# A nanobody on the helical face of a STAS domain

The binder, a nanobody, covered a largely helical surface of a STAS domain-containing protein from Paracoccaceae, where small and aliphatic residues lay between charged side chains. All structures and binding effects described here were predicted by a model, not observed in experiments.

Target: MVSGISLPENLDLGGASAFAEQLLGLRGENLGLDASAVQRLSGVGLEVLVAAALQWRADGKALEIIGWSEAALQALETLGASPSELFDEV

Starting nanobody: EVQLQASGGGLVQAGGSLRLSCAASRSLEDFFLMGWYRQAPGKQRELVASIFRGGGPIYPDSVKGRFAISRDNAENTVYLQMNSLKPEDTAVYYCNTVESGLRQFWGQGTQVTVSS

Computed backbone of the complex, before any changes:
């Protein structure tokens, strides 16, 4: 696994936009995202993560998200998603 | 397999409204994310609205306040209510669903044309 980066504490409107720009600069290699610091995750934030996962797959690279904080897991459940739905591996 | 049937497009005057429908061949509960995209000639396909299975609709600034995504799980149908339409909203509109493993399904598209 190539070393990864941490997700910001706040993945909502403003934080999600800044993080999306950061991700664009990291394209081209396998990437790990550490979700342990996340305190707020909105639909906008989750959309950024889904879009990134789709982009990495289109690039032929792996994107892995690990260490989901309790707050992030709660937000995923509220949005009707789970980590396994987003990042199941064959 | 999933089939998505988009409908409700047409010709409308600027300032008008349309409601697009996307009927899915499977339960909407199977998809964690559903959405509408559009593509004008010579442009890239862009997100117009999306909604997670649990809610939380998402809109780009260009349509926020004018468009509303919703769904009817009993009818397996996703809707896009488009109000205050502008000529720049002219495009083919596509519905999309995403299921576990990031598998995407796309509808055929429905043309929306907004005249001035």
């Amino acid at each position: 696994m190539v070393s990864g980066i941490s997700l910001p504490e706040n993945l909502d409107l403003g934080g999600a936009s800044a993080f999306a720009e950061q991700l664009l600069g990291l394209r081209g290699e396998n990437l790990g995202l550490d979700a342990s610091a996340v305190q707020r995750l909105s639909g906008v934030g989750l959309e950024v993560l889904v879009a990134a996962a789709l982009q990495w797959r289109a690039d032929g690279k792996a994107l892995e998200i690990i260490g989901w904080s309790e707050a992030a897991l709660q937000a995923l459940e509220t949005l009707g998603a789970s980590p396994s739905e987003l990042f199941d591996e064959v | 397999e999933v089939q998505l049937q988009a409908s409700g497009g047409g010709l409308v005057q600027a300032g008008g409204s349309l409601r697009l429908s996307c009927a899915a061949s499977r339960s909407l509960e199977d998809f964690f994310l559903m959405g509408w995209y559009r593509q004008a000639p010579g442009k890239q396909r862009e997100l117009v609205a999306s909604i997670f299975r649990g809610g939380g609709p998402i809109y780009p600034d260009s349509v926020k306040g004018r468009f509303a995504i919703s769904r009817d799980n009993a009818e397996n149908t996703v809707y896009l209510q488009m109000n205050s339409l502008k000529p720049e909203d002219t495009a083919v509109y596509y519905c999309n669903t995403v299921e576990s493993g990031l598998r995407q399904f796309w509808g055929q598209g429905t043309q929306v044309t907004v005249s001035s």

Numbering ran sequentially along each chain, without an antibody scheme. Each step made substitutions in the current lead, the best nanobody so far, and was compared with it.

## CDR2 and CDR3 against the helices

The first step was Phe52Ile+Ser100Arg+Gly101Ala. In CDR2, Phe52 had rested on the target's Gly43, Leu46 and Leu79. In CDR3, Ser100 had touched target Glu85, while the Gly101 backbone hydrogen-bonded to target Arg57 and Glu85. Under this variant, interaction was predicted to be strongly disfavoured. No reliable pose emerged. Losing the aromatic ring or crowding the glycine could have been responsible.

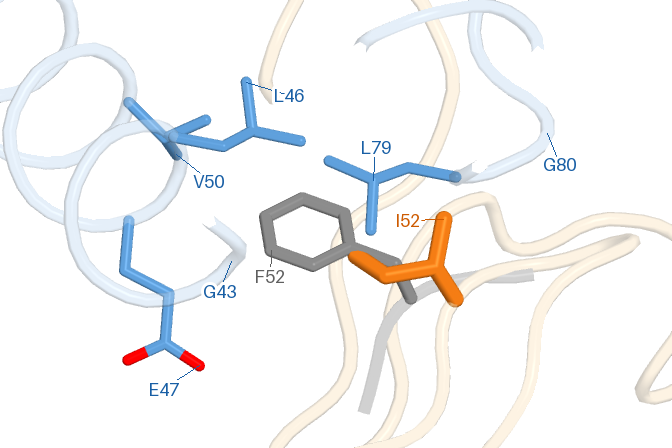
Phe52Ile near target Gly43, Leu46 and Leu79, with the old side chain gray, the new one orange and target residues blue. The close-ups each come from a single predicted structure, whose polar contacts are dashed; the text counts only contacts that most of the models share.

Ile58Leu altered a CDR2 residue that lay against the target's Gly43, Val44 and Glu47. The predicted effect was weaker binding. The model could not place this variant with confidence. Leucine matches isoleucine in size but branches farther from the backbone, a shape that perhaps suited this helix surface less well.

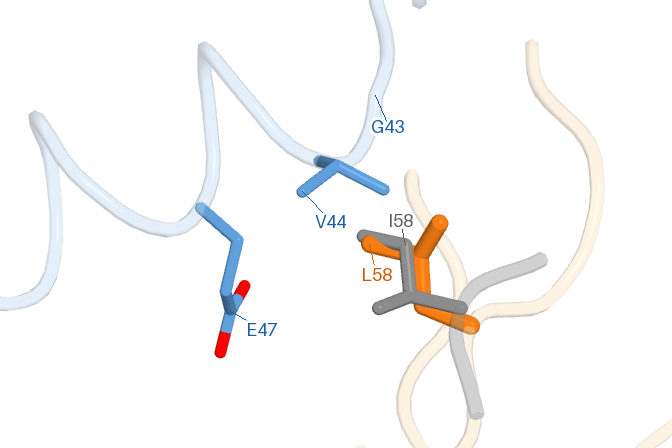
Ile58Leu beside target Gly43, Val44 and Glu47.

Gln104Trp replaced a CDR3 residue that leaned on the target's Leu54. Our model estimated that it diminished binding. With no dependable pose, the cause stayed uncertain, but a larger, greasier side chain was apparently no advantage beside this leucine.

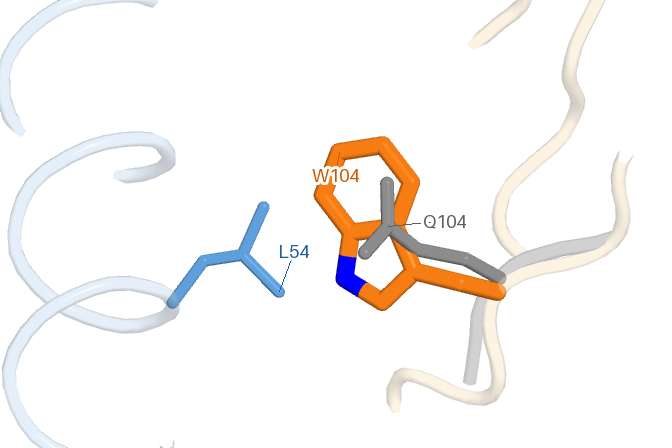
Gln104Trp, overlaid on the earlier pose, with target Leu54.

Ser100Asn changed only the serine next to the target's Glu85. Versus the current lead, it was predicted to bind worse. Its placement was uncertain. Asparagine may have added bulk near the backbone without offering a complementary charge to this acidic edge.

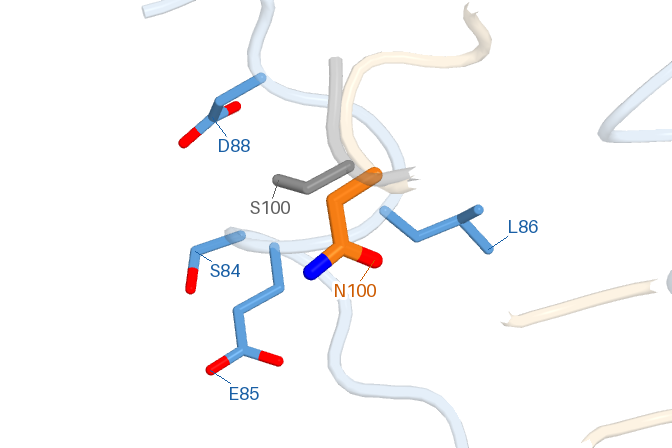
Ser100Asn near target Ser84, Glu85 and Asp88.

Leu33Ile+Leu102Ala paired a CDR1 residue that grazed the target's Glu47 and Val50 with a CDR3 residue seated on its Ala53, Leu54 and Leu86. Binding was evaluated computationally, and the pair hurt it badly. No convincing complex formed. Shortening Leu102 plausibly left a hydrophobic patch uncovered, although neither substitution was tested alone.

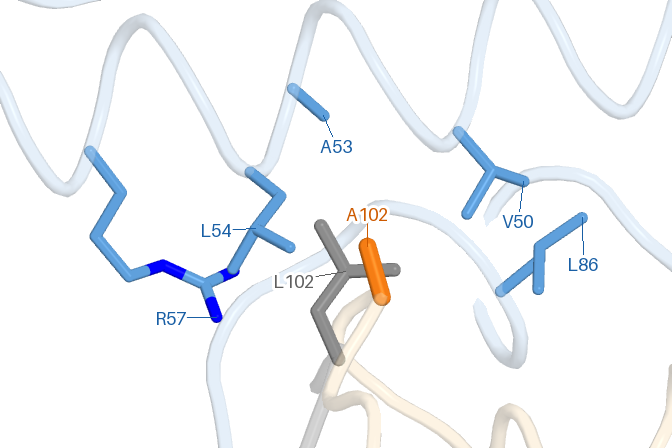
Leu102Ala among target Ala53, Leu54 and Leu86.

Met34Thr+Val98Ile+Ser100Arg altered two residues without lasting target contact, along with the serine beside target Glu85. When it was modeled, the complex was stabilized, and this became the current lead. Thr34 still made no steady contact, Ile98 brushed the target's Val50 and Leu54, and Arg100 reached its Val90. The binder's Leu102 gained packing on target Val50 and a backbone hydrogen bond to target Leu86, while the binder's Phe32 exchanged target Val50 for Ala81.

A long, positive side chain may have suited this acidic neighbourhood, though no salt bridge from Arg100 appeared and the substitutions shared the credit. Its presence here suggested that arginine alone had not caused the first step's loss.

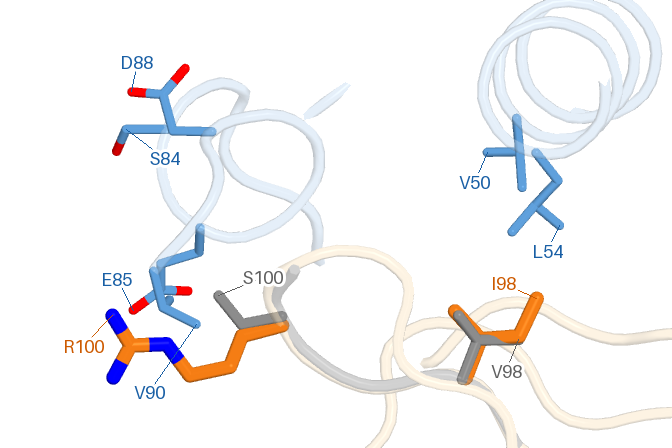
Ser100Arg and Val98Ile with target Val50, Leu54, Glu85 and Val90.

## CDR1 and its CDR2 neighbours

Phe32Ser exchanged the CDR1 ring that covered the target's Ala81, Glu85 and Leu86. Under this variant, interaction was predicted to be disfavoured. Ser32 only skimmed target Glu85 and Leu86, and a new contact between framework Leu47 and target Glu47 did not compensate. Serine was probably too small and polar to cover the patch.

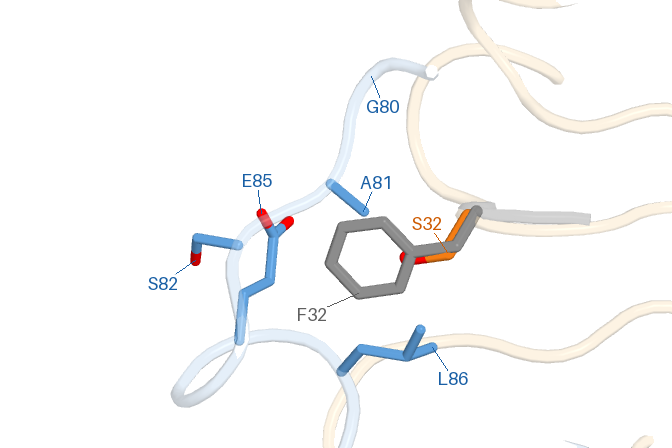
Phe32Ser beside target Ala81, Glu85 and Leu86.

Phe32Val+Ile58Val changed that same ring and the isoleucine on the target's Gly43, Val44 and Glu47. The predicted effect was stronger binding, and both valines were carried forward. Each kept its predecessor's partners. The binder's Phe52 added packing on target Glu47, while its Leu102 lost a backbone hydrogen bond to target Arg57. Compact hydrophobic groups may have let the loops settle more comfortably, but the two contributions could not be separated.

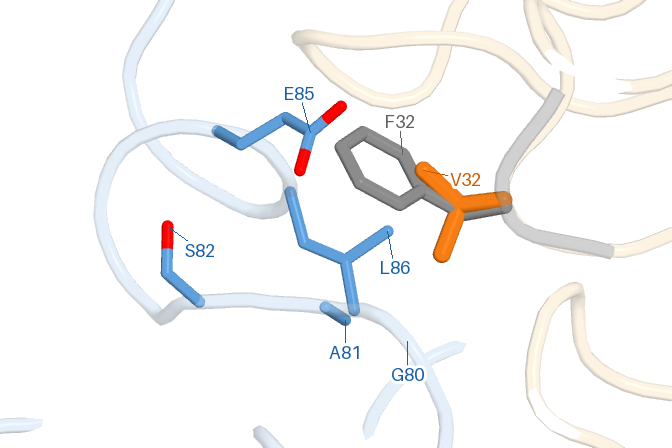
Phe32Val beside target Ala81, Glu85 and Leu86.

Val32Leu+Gly54Ile involved the valine on the target's Ala81, Glu85 and Leu86, and a CDR2 glycine whose backbone hydrogen-bonded to that of target Leu79. Our model estimated that it greatly diminished binding. The pose was unresolved. Since position 32 had already accommodated phenylalanine, the likelier difficulty was isoleucine, whose branched side chain restricts backbone shapes that glycine adopts easily.

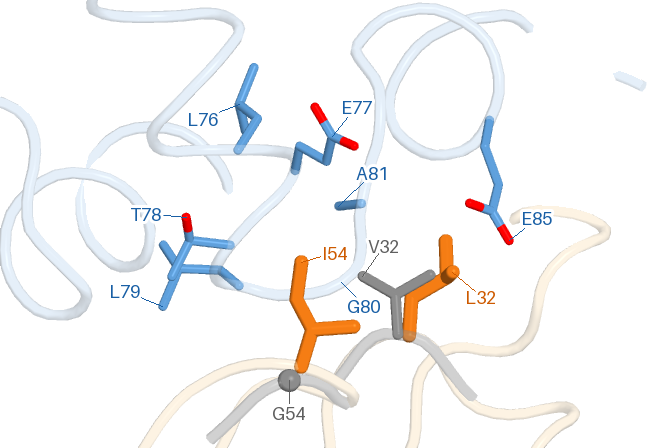
Val32Leu and Gly54Ile, overlaid on the earlier pose, near target Leu79, Ala81 and Glu85.

## The hydrophobic patches and their polar borders

In Phe52Leu+Arg53His+Leu102Tyr, the old Phe52 had covered the target's Gly43, Leu46, Glu47 and Leu79. Arg53 had hydrogen-bonded to the target's Gly80 backbone and formed a salt bridge with its Glu85. Leu102 had nestled among target Val50, Ala53, Leu54, Leu86 and Phe87. Versus the current lead, the variant was predicted to bind far worse. No credible arrangement was found. Histidine is shorter than arginine and usually neutral, so it probably could not sustain the salt bridge, and both hydrophobic contacts were altered too.

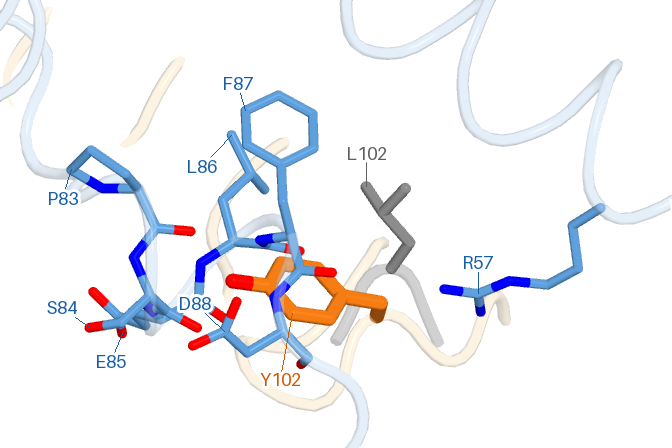
Leu102Tyr, overlaid on the earlier pose, near target Arg57, Leu86 and Phe87.

Ser50Thr+Leu102Phe changed that CDR3 leucine and a CDR2 serine hydrogen-bonded to the target's Glu47. Binding was evaluated in the model, and the pair hurt it severely. The nanobody had no well-defined position. Threonine kept a hydroxyl but added a potentially crowding methyl, and a rigid ring may have fitted poorly where leucine had sat.

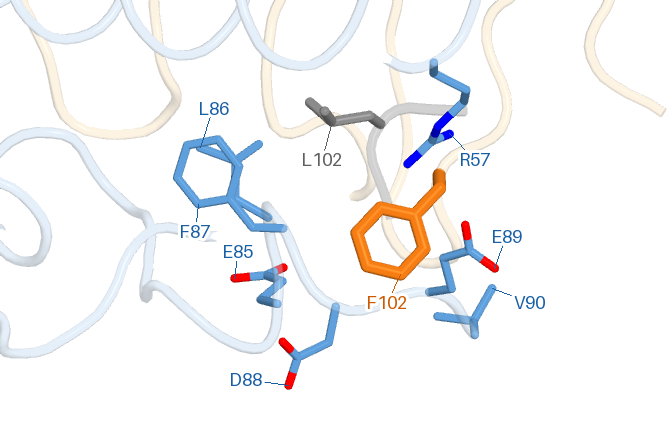
Leu102Phe, overlaid on the earlier pose, near target Arg57, Leu86 and Phe87.

In Leu33Gln+Val58Ala+Ile98Val, Leu33 had lightly touched the target's Glu47 and Val50, Ile98 had grazed its Val50 and Leu54, and Val58 had rested on its Gly43, Val44 and Glu47. When this was modeled, the complex was greatly destabilized. No trustworthy pose remained. Each substitution reduced hydrophobic character, so together they may have thinned the cover over the helix.

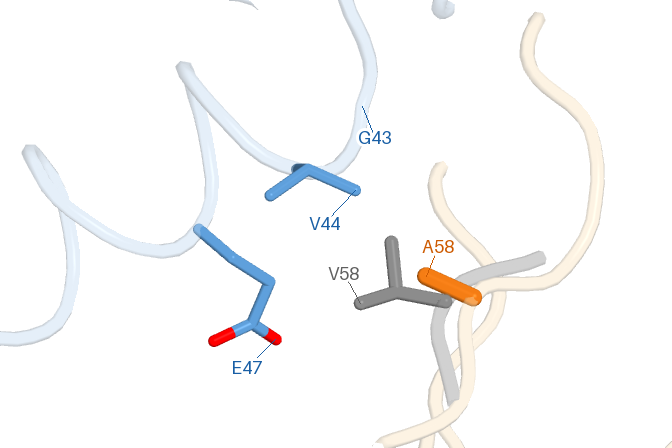
Val58Ala, overlaid on the earlier pose, with target Gly43, Val44 and Glu47.

Gln104Met revisited the glutamine on the target's Leu54. Under this variant, interaction was predicted to be disfavoured. Met104 held no steady contact, and packing was also lost between binder Phe52 and target Glu47, and between binder Arg53 and target Gly80. Taken with the tryptophan result, this hinted that a polar amide suited the position, though it did not explain those distant losses.

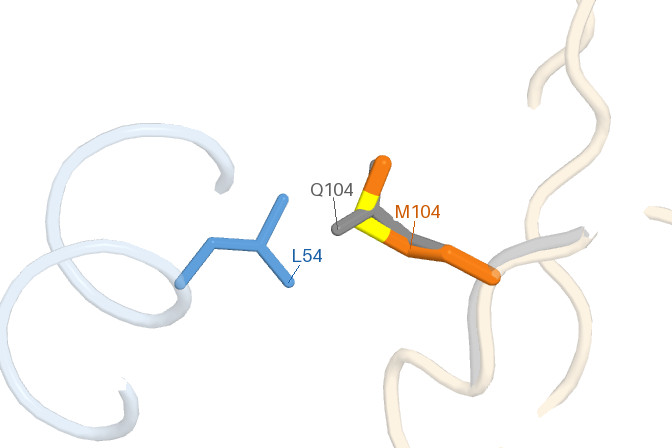
Gln104Met with target Leu54.

Val32Glu+Phe52Leu+Arg53Thr replaced the valine on the target's Ala81, Glu85 and Leu86, the ring spanning its Gly43 and Leu79, and the arginine paired with its Glu85. The expected effect was much weaker binding. The model settled on no clear pose. Adding a negative charge near that target glutamate while removing its positive partner probably created repulsion, and the missing ring may have compounded it.

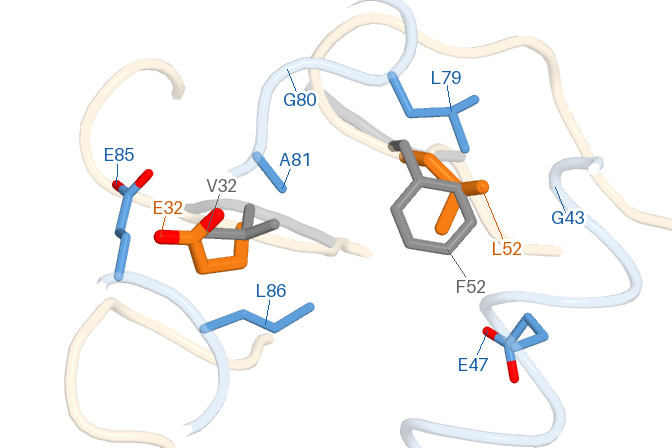
Phe52Leu and Val32Glu, overlaid on the earlier pose, near target Gly43, Leu79 and Glu85.

Leu33Gly+Arg53Ser+Ile98Leu changed the same arginine and the two residues that skimmed the target's Val50. Our model estimated that it sharply diminished binding. The binding geometry was uncertain. Serine could not supply a salt bridge, and glycine might have loosened CDR1, but neither explanation was tested separately.

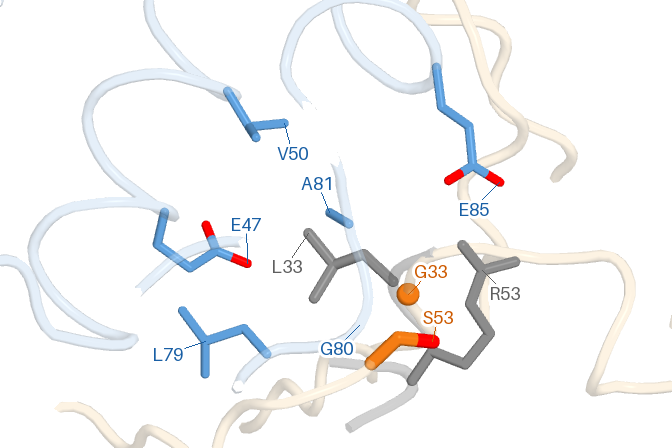
Arg53Ser and Leu33Gly, overlaid on the earlier pose, near target Val50, Gly80 and Glu85.

## Loop backbones and the acidic edge

Gly55Leu placed a side chain on a CDR2 residue that had only brushed the target's Leu79. Versus the current lead, it was predicted to bind far worse. No reliable complex emerged. Such light contact did little to explain the loss. Glycine may have been needed to shape the turn presenting the binder's Phe52, Arg53 and Gly54.

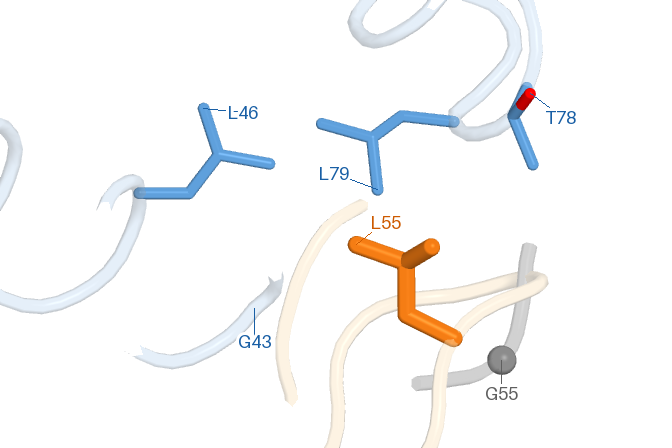
Gly55Leu near target Thr78 and Leu79.

Val32Phe+Val58Ile+Arg100Ser restored three starting residues. Val32 had covered the target's Ala81, Glu85 and Leu86, Val58 its Gly43, Val44 and Glu47, and Arg100 its Glu85 and Val90. Binding was evaluated computationally, and the reversal hurt it greatly. Phe32 kept only target Leu86, Ile58 lost target Glu47, and Ser100 lost target Val90. The binder's Ser50 and Phe52 also released target Glu47, and its Gly101 lost a backbone bond to target Leu86, although Leu102 regained its bond to target Arg57. The loss exceeded the earlier gain from the valines, suggesting that Arg100 also contributed.

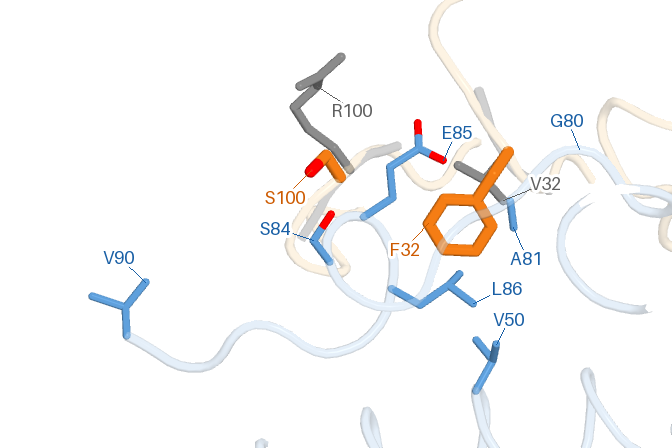
Val32Phe and Arg100Ser near target Ala81, Glu85, Leu86 and Val90.

Glu99Gly removed a CDR3 side chain with no persistent target contact. When it was modeled, the complex was stabilized, and the substitution was kept. Gly99 lightly touched the target's Glu85 and Leu86. Framework Leu47 met target Glu47, and the binder's Leu102 traded packing on target Val50 for Arg57. Removing a negative charge near an acidic surface, or freeing the loop backbone, could have accounted for the gain.

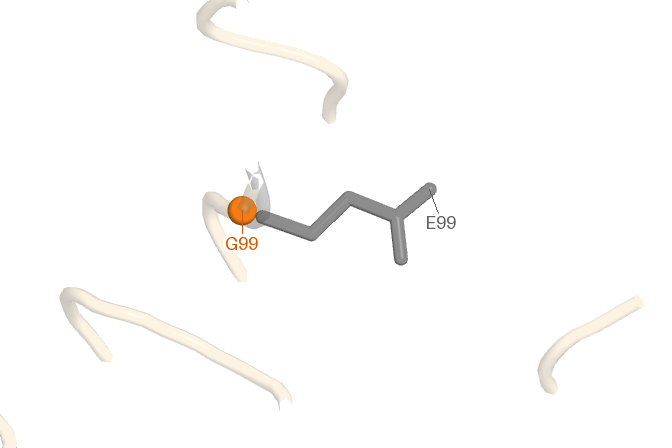
Glu99Gly, with no target residue close enough to be drawn.

## What this surface asked of a binder

The best design carried Phe32Val+Met34Thr+Ile58Val+Val98Ile+Glu99Gly+Ser100Arg. It had a confidently modeled interface and was predicted to bind far better than the starting nanobody.

Final nanobody: EVQLQASGGGLVQAGGSLRLSCAASRSLEDFVLTGWYRQAPGKQRELVASIFRGGGPVYPDSVKGRFAISRDNAENTVYLQMNSLKPEDTAVYYCNTIGRGLRQFWGQGTQVTVSS

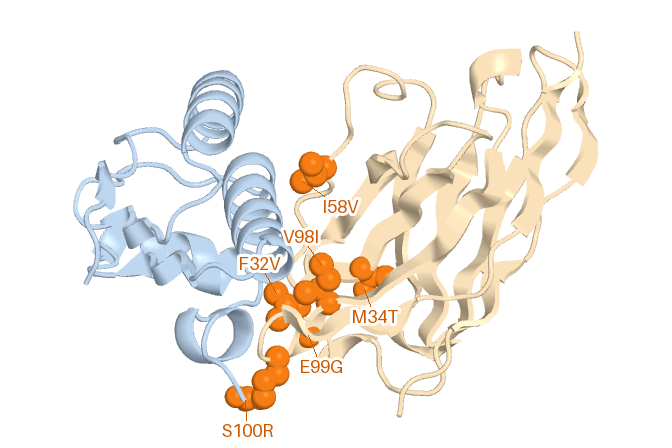
The whole final complex, with the target pale blue, the binder pale orange and side chains that differed from the start shown as orange spheres.

The predictions favoured hydrophobic side chains of fitting shape: Phe52 over the target's Gly43, Leu46 and Leu79, and Leu102 against its Ala53, Leu54 and Leu86. Valines at binder positions 32 and 58, favoured as a pair, covered the patches around target Leu86 and Val44.

Polar contacts framed this packing. The binder's Arg53 paired with target Glu85, Arg100 lay along the same acidic edge, and Ser50 hydrogen-bonded to target Glu47. Binder glycines 54 and 101 supplied backbone hydrogen bonds. Phe52, Arg53, Leu102, Ser50 and these glycines were changed only in combinations, so their individual importance remained an inference.

Single substitutions gave firmer guidance. The predictions favoured glycine over leucine at binder position 55, glycine over glutamate at 99, and glutamine over tryptophan or methionine at 104. They argued against serine at 32, leucine at 58 and asparagine at 100. More tentatively, they favoured avoiding aromatic rings at 102 and negative charge near the target's Glu85.